User: A loop tyrosine with several nanobody side chains gathered around it marks this site on ribonuclease P protein component 4 from Methanococcus vannielii.

Target: MKLKKKFLEKSKNIANERIDILMNFAQKELRCEKKERSKNYVLLSKKIAMRMRMPFPKEWRRRICKNCGSFLIYGKNSSVRIKSKNYSHVVITCLECKHIFRIPIKKSK

Starting nanobody: QLQLVESGGGLVQAGGSMRLSCAASRNIEYYYMGWHRQAPGKQRELVAKIEGEKTDYADSVKGRFTISRDNTKNTVYLQMNSLKVEDTAVYYCAAVSIDYGLAYWGQGTQVTVSS

How should I read the substitutions?

Model: That tyrosine is target Y87; numbering runs sequentially along each chain, with no antibody scheme. All structures are modeled, and every binding outcome is computed rather than measured. Each step changes the nanobody and is compared with the parent, the best design so far.

User: What does I98D do in CDR3?

Model: Predicted affinity falls. Isoleucine rests against target Y74 and V80, and its backbone hydrogen-bonds to R62. The aspartate variant cannot be placed reliably, but a charge probably suits that nonpolar surface poorly.

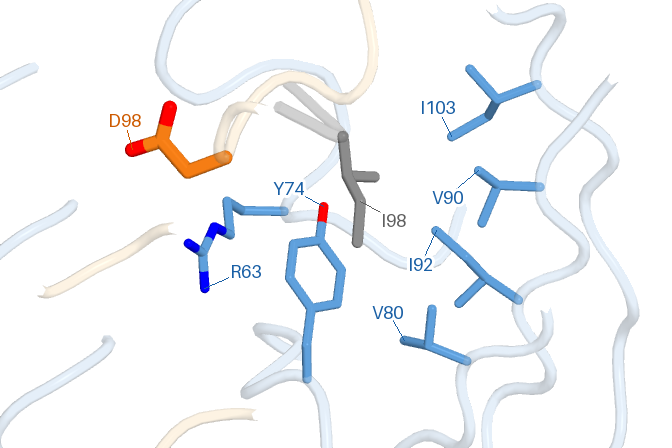
I98D is overlaid on the parent's pose, with the old side chain gray, the new one orange and target residues, including Y74 and V80, blue. Only one of the repeated predictions is pictured each time, with dashes for its possible hydrogen bonds; only those that persist from model to model count as bonds in the text.

User: And A103L, further along CDR3?

Model: It ranks higher and becomes the parent. The backbone hydrogen bonds to target K106 and S108 persist, while the longer side chain reaches Y87. That nonpolar contact seems to outweigh the packing lost by nanobody A94 and W105.

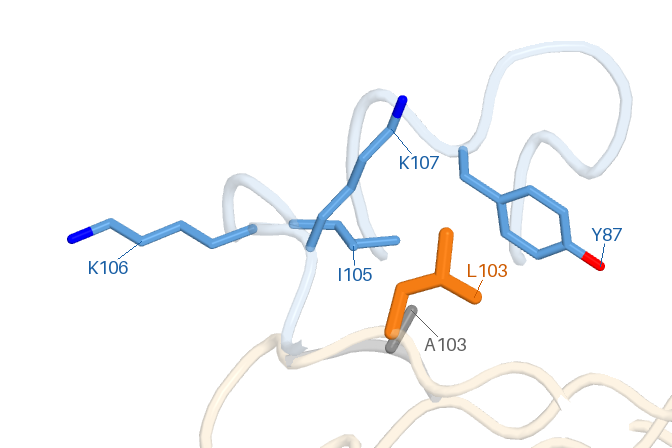
A103L is shown with target Y87 and K106.

User: What about V96W in the same loop?

Model: Predicted affinity is far lower. Valine nestles among target I82, Y87 and I105. Tryptophan is probably too bulky for that space, although no dependable pose confirms it.

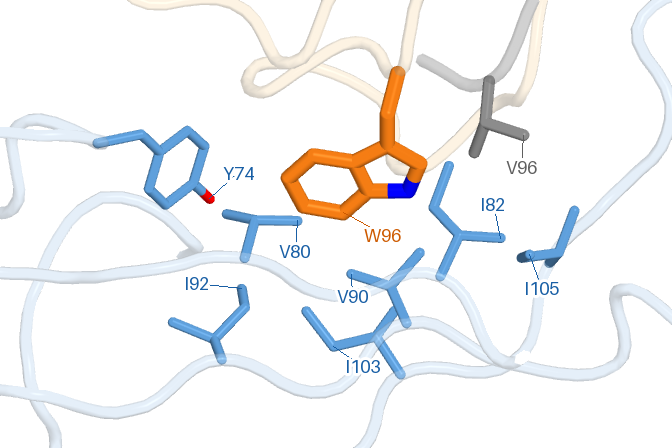
V96W appears among target V80, I82 and I105.

User: How does Y100E fare?

Model: It is predicted to improve binding and is carried forward. The CDR3 tyrosine lies against target K58 and E59, whereas glutamate only grazes R62, and nanobody D99 gains a backbone hydrogen bond to that arginine. A negative charge may suit this largely basic neighborhood.

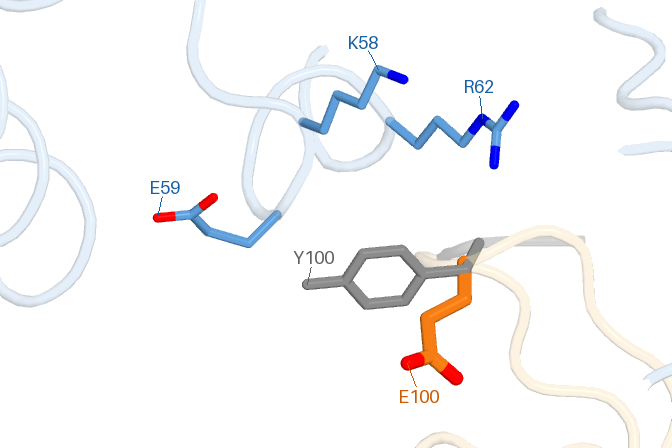
Y100E is drawn beside target K58, E59 and R62.

User: What happens with L103I?

Model: Predicted affinity is about the same, so leucine stays. Isoleucine still meets target Y87 and adds I105 and K107, with no evident benefit.

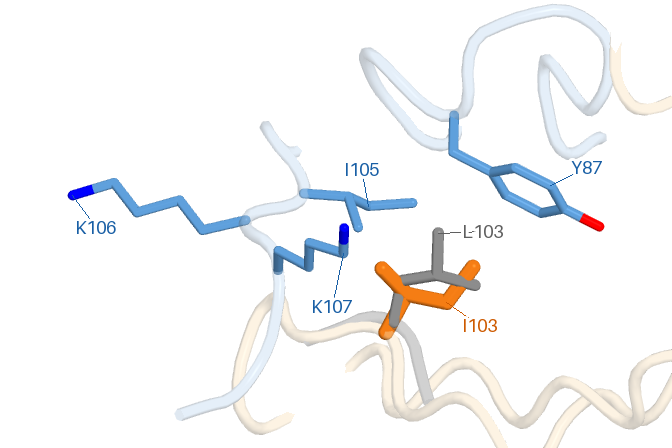
L103I is shown with target Y87, I105 and K107.

User: And L103V?

Model: It ranks about level with the parent, which is retained. Valine touches the same target residues as isoleucine, suggesting that several branched nonpolar side chains serve in this background.

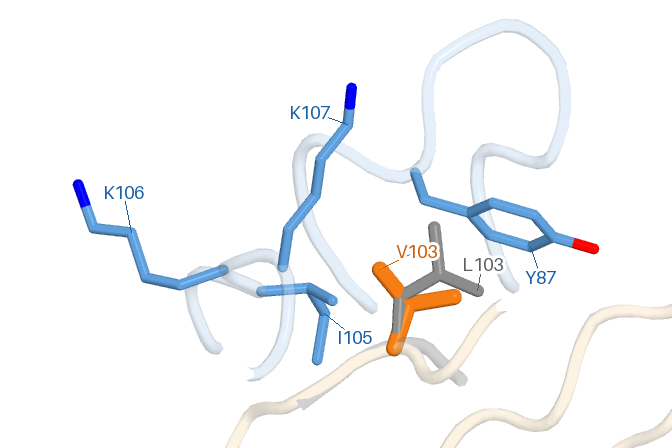
L103V appears beside target Y87, I105 and K107.

User: Next door, what does L102Y do?

Model: Predicted affinity barely moves, and the parent stands. Tyrosine extends the contact from target K106 to K107 and S108, but nanobody Y32 and Y104 lose packing, perhaps offsetting the gain.

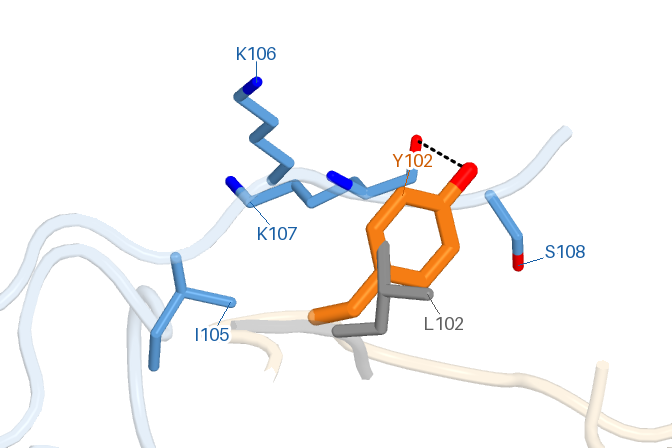
L102Y is drawn with target K106, K107 and S108.

User: How about G101W?

Model: The ranking is essentially unchanged, so glycine remains. Tryptophan keeps the backbone bond to target K106 and reaches Y74, V80, V90, I92 and I103. Nanobody Y32 and I98 lose their hold on target V80, so the ring may largely replace existing packing.

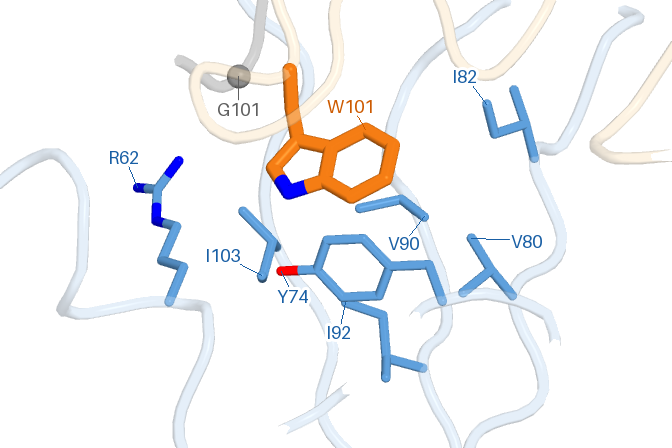
G101W appears among target Y74, V80, V90, I92 and I103.

User: What does Y30F do in CDR1?

Model: Predicted binding holds steady, and tyrosine is kept. Removing the hydroxyl loses a hydrogen bond to target R31, while the ring still leans on R63. That bond apparently contributes little.

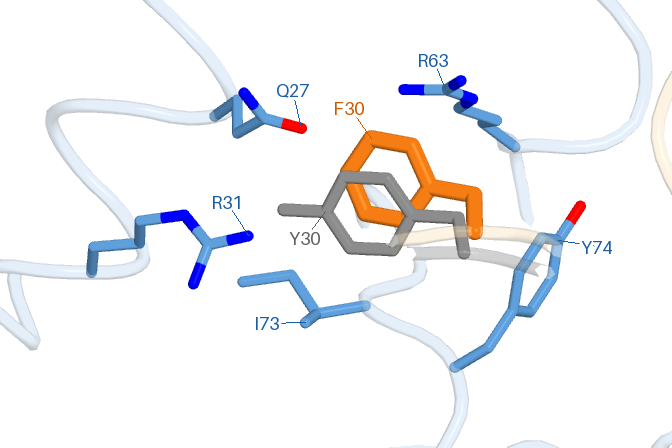
Y30F is shown with target R31 and R63.

User: And E51I in CDR2?

Model: Predicted affinity rises sharply, making this the new parent. Glutamate lies against target V80 and R81 and hydrogen-bonds to the I82 backbone; isoleucine settles on Y74 and V80. It probably covers this hydrophobic patch without the cost of stripping water from a charge.

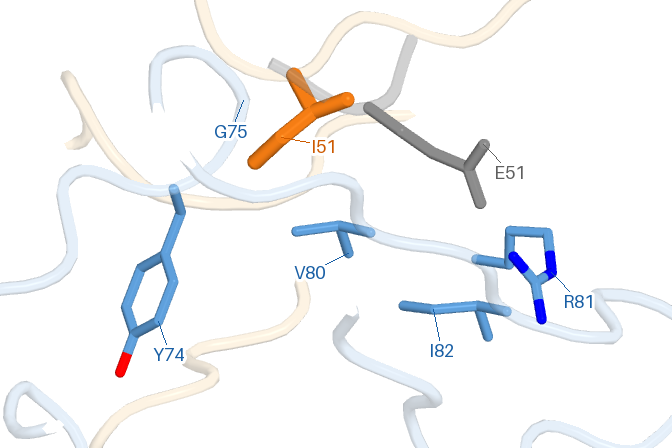
E51I is drawn beside target Y74, V80, R81 and I82.

User: What follows from L103H?

Model: It ranks far lower. Histidine preserves the backbone pairing and the contact with target Y87 but loses K107, and nanobody L46 parts from target S84. A rigid, polar ring may fit less well than leucine, though these changes hardly explain so large a drop.

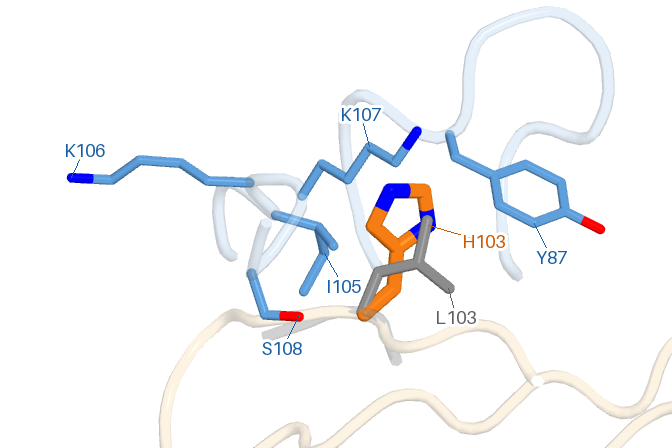
L103H appears with target Y87, K107 and S108.

User: How does G101D compare?

Model: It is predicted to impair binding. Aspartate keeps the backbone bond and adds salt bridges to target R61 and R62, yet nanobody V96 loses contact with target Y87 and I105. Since tryptophan is tolerated here, charge near the nonpolar patch is a likelier cause than size.

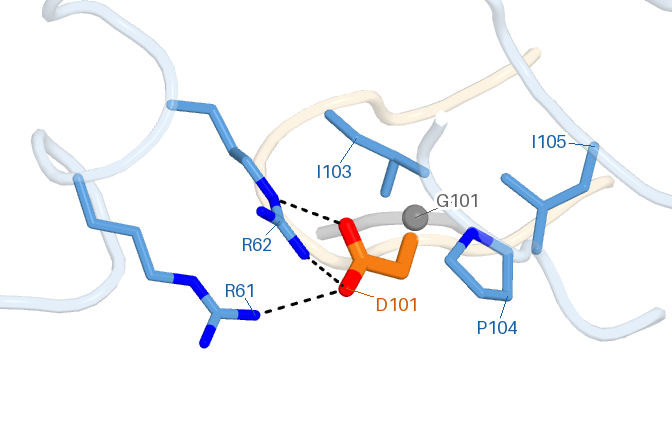
G101D is shown beside target R61, R62 and I105.

User: What about Y32D in CDR1?

Model: Predicted affinity falls steeply. Both side chains touch target I82, but aspartate puts a charge against it, which is probably costly. Hydrogen bonds from CDR3 to target Y74 and R62 are also lost.

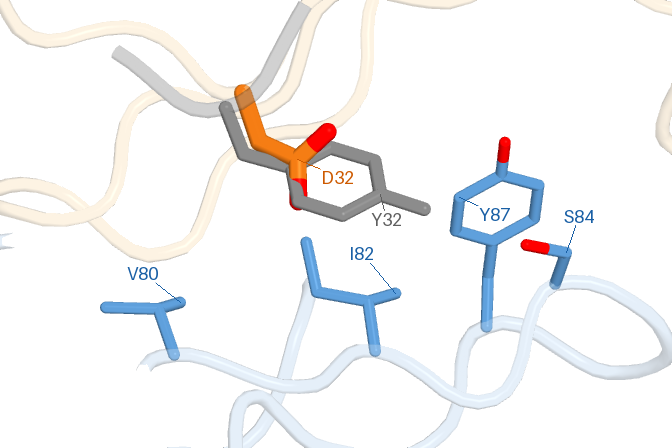
Y32D is drawn with target V80, I82 and S84.

User: And Y104T, at the end of CDR3?

Model: It ranks about the same and is not adopted. Either residue touches target S108, so the aromatic ring appears dispensable.

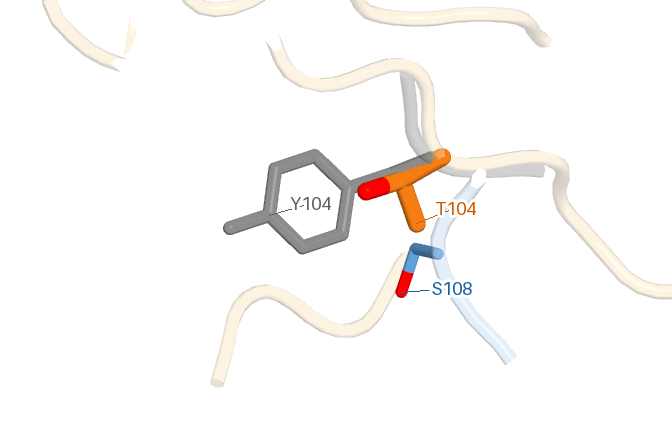
Y104T appears next to target S108.

User: What does L103V do now that the parent carries I51?

Model: Predicted affinity is lower this time. Valine keeps target Y87 and K107 and adds I105, while nanobody L46 loses target S84 and other contacts shift. The cause is unclear, but a substitution that is neutral in one parent need not be neutral in another.

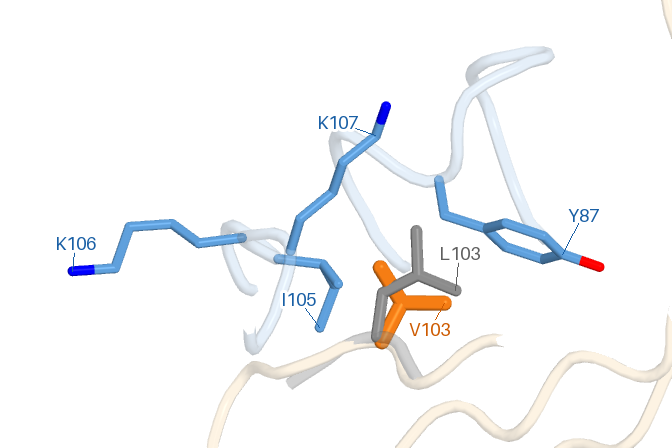
L103V is shown among target Y87, I105 and K107.

User: How about L103Q?

Model: It ranks lower. Glutamine retains leucine's contacts and adds hydrogen bonds to the target backbone at N86 and Y87. These may not repay the cost of taking an amide out of water.

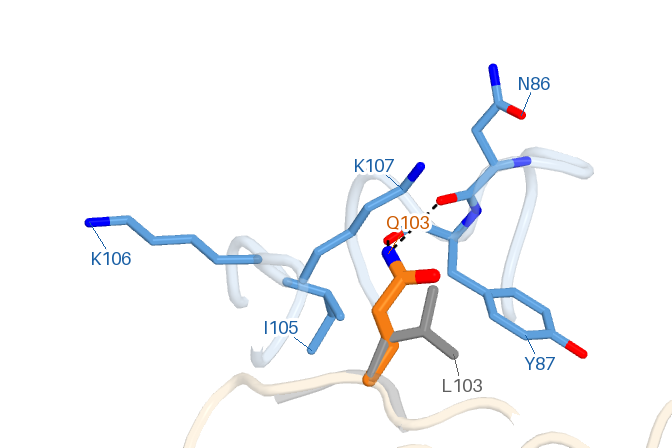
L103Q is drawn beside target N86, Y87 and I105.

User: What happens with Y32I?

Model: Predicted affinity falls. Isoleucine touches target V80 and V90 as well as I82, while nanobody L46 loses target S84. Reaching more residues apparently does not make up for the missing tyrosine.

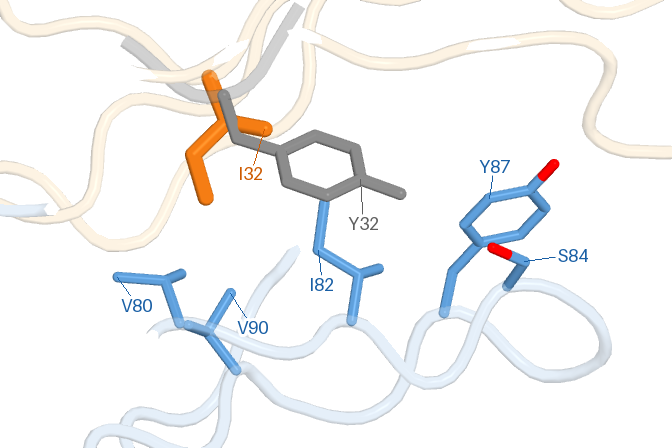
Y32I appears with target V80, I82 and V90.

User: And E29R, also in CDR1?

Model: It is predicted to impair binding severely. Glutamate forms a salt bridge with target R31, whereas arginine finds no lasting partner. The reversal probably turns attraction into repulsion.

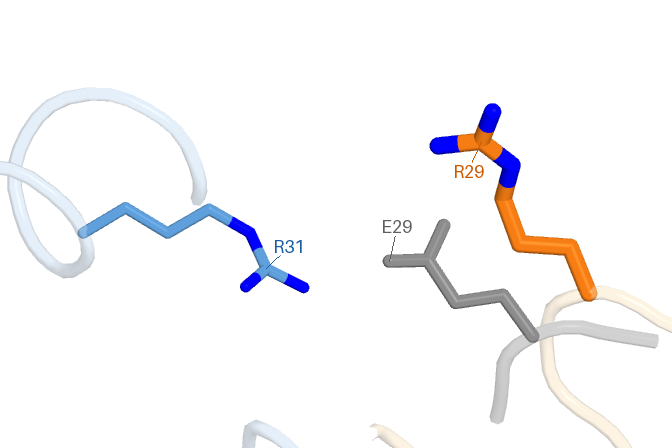
E29R is shown near target R31.

User: What does Y32L do?

Model: Predicted affinity is lower. Leucine still meets target I82, but nanobody V96 no longer does. Together with aspartate and isoleucine, this suggests that nonpolar character helps at position 32 and that tyrosine's broad ring helps further.

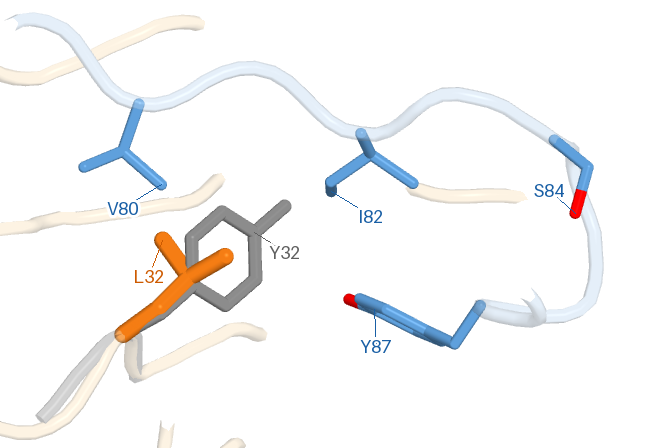
Y32L is drawn with target V80, I82 and S84.

User: Which design ranks highest overall?

Model: The one carrying E51I/Y100E/A103L. Its predicted affinity is far higher than that of the start, and its interface is modeled with confidence.

Its sequence: QLQLVESGGGLVQAGGSMRLSCAASRNIEYYYMGWHRQAPGKQRELVAKIIGEKTDYADSVKGRFTISRDNTKNTVYLQMNSLKVEDTAVYYCAAVSIDEGLLYWGQGTQVTVSS

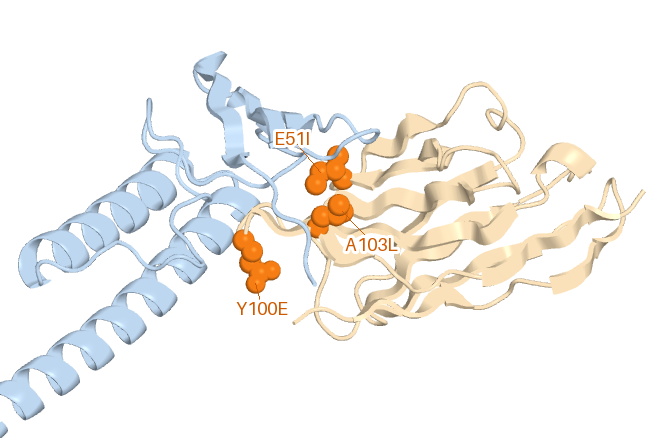
The whole complex shows the target in pale blue and the nanobody in pale orange, with the E51I/Y100E/A103L side chains as orange spheres.

User: What does this target want from a binder?

Model: The predictions favor well-fitted nonpolar side chains over target Y74, V80 and I82, supplied by nanobody I51, I98, a compact V96 and an aromatic Y32. Against target Y87 they favor leucine at nanobody position 103, alongside framework H36 and W105, while the CDR3 backbone pairs with target K106 and S108.

Around that core they favor acids near the target's arginines: nanobody E29 with target R31, and nanobody E100 near target R62. Nanobody D99 also forms a salt bridge with target R63, though no step tests it. Nanobody positions 30, 102 and 104 tolerate the substitutions tried.

For predicted affinity, avoid aspartate at nanobody positions 32, 98 and 101, tryptophan's bulk at 96, polar residues at 103 and a positive charge at 29. An extra hydrogen bond or salt bridge does not by itself earn a higher rank.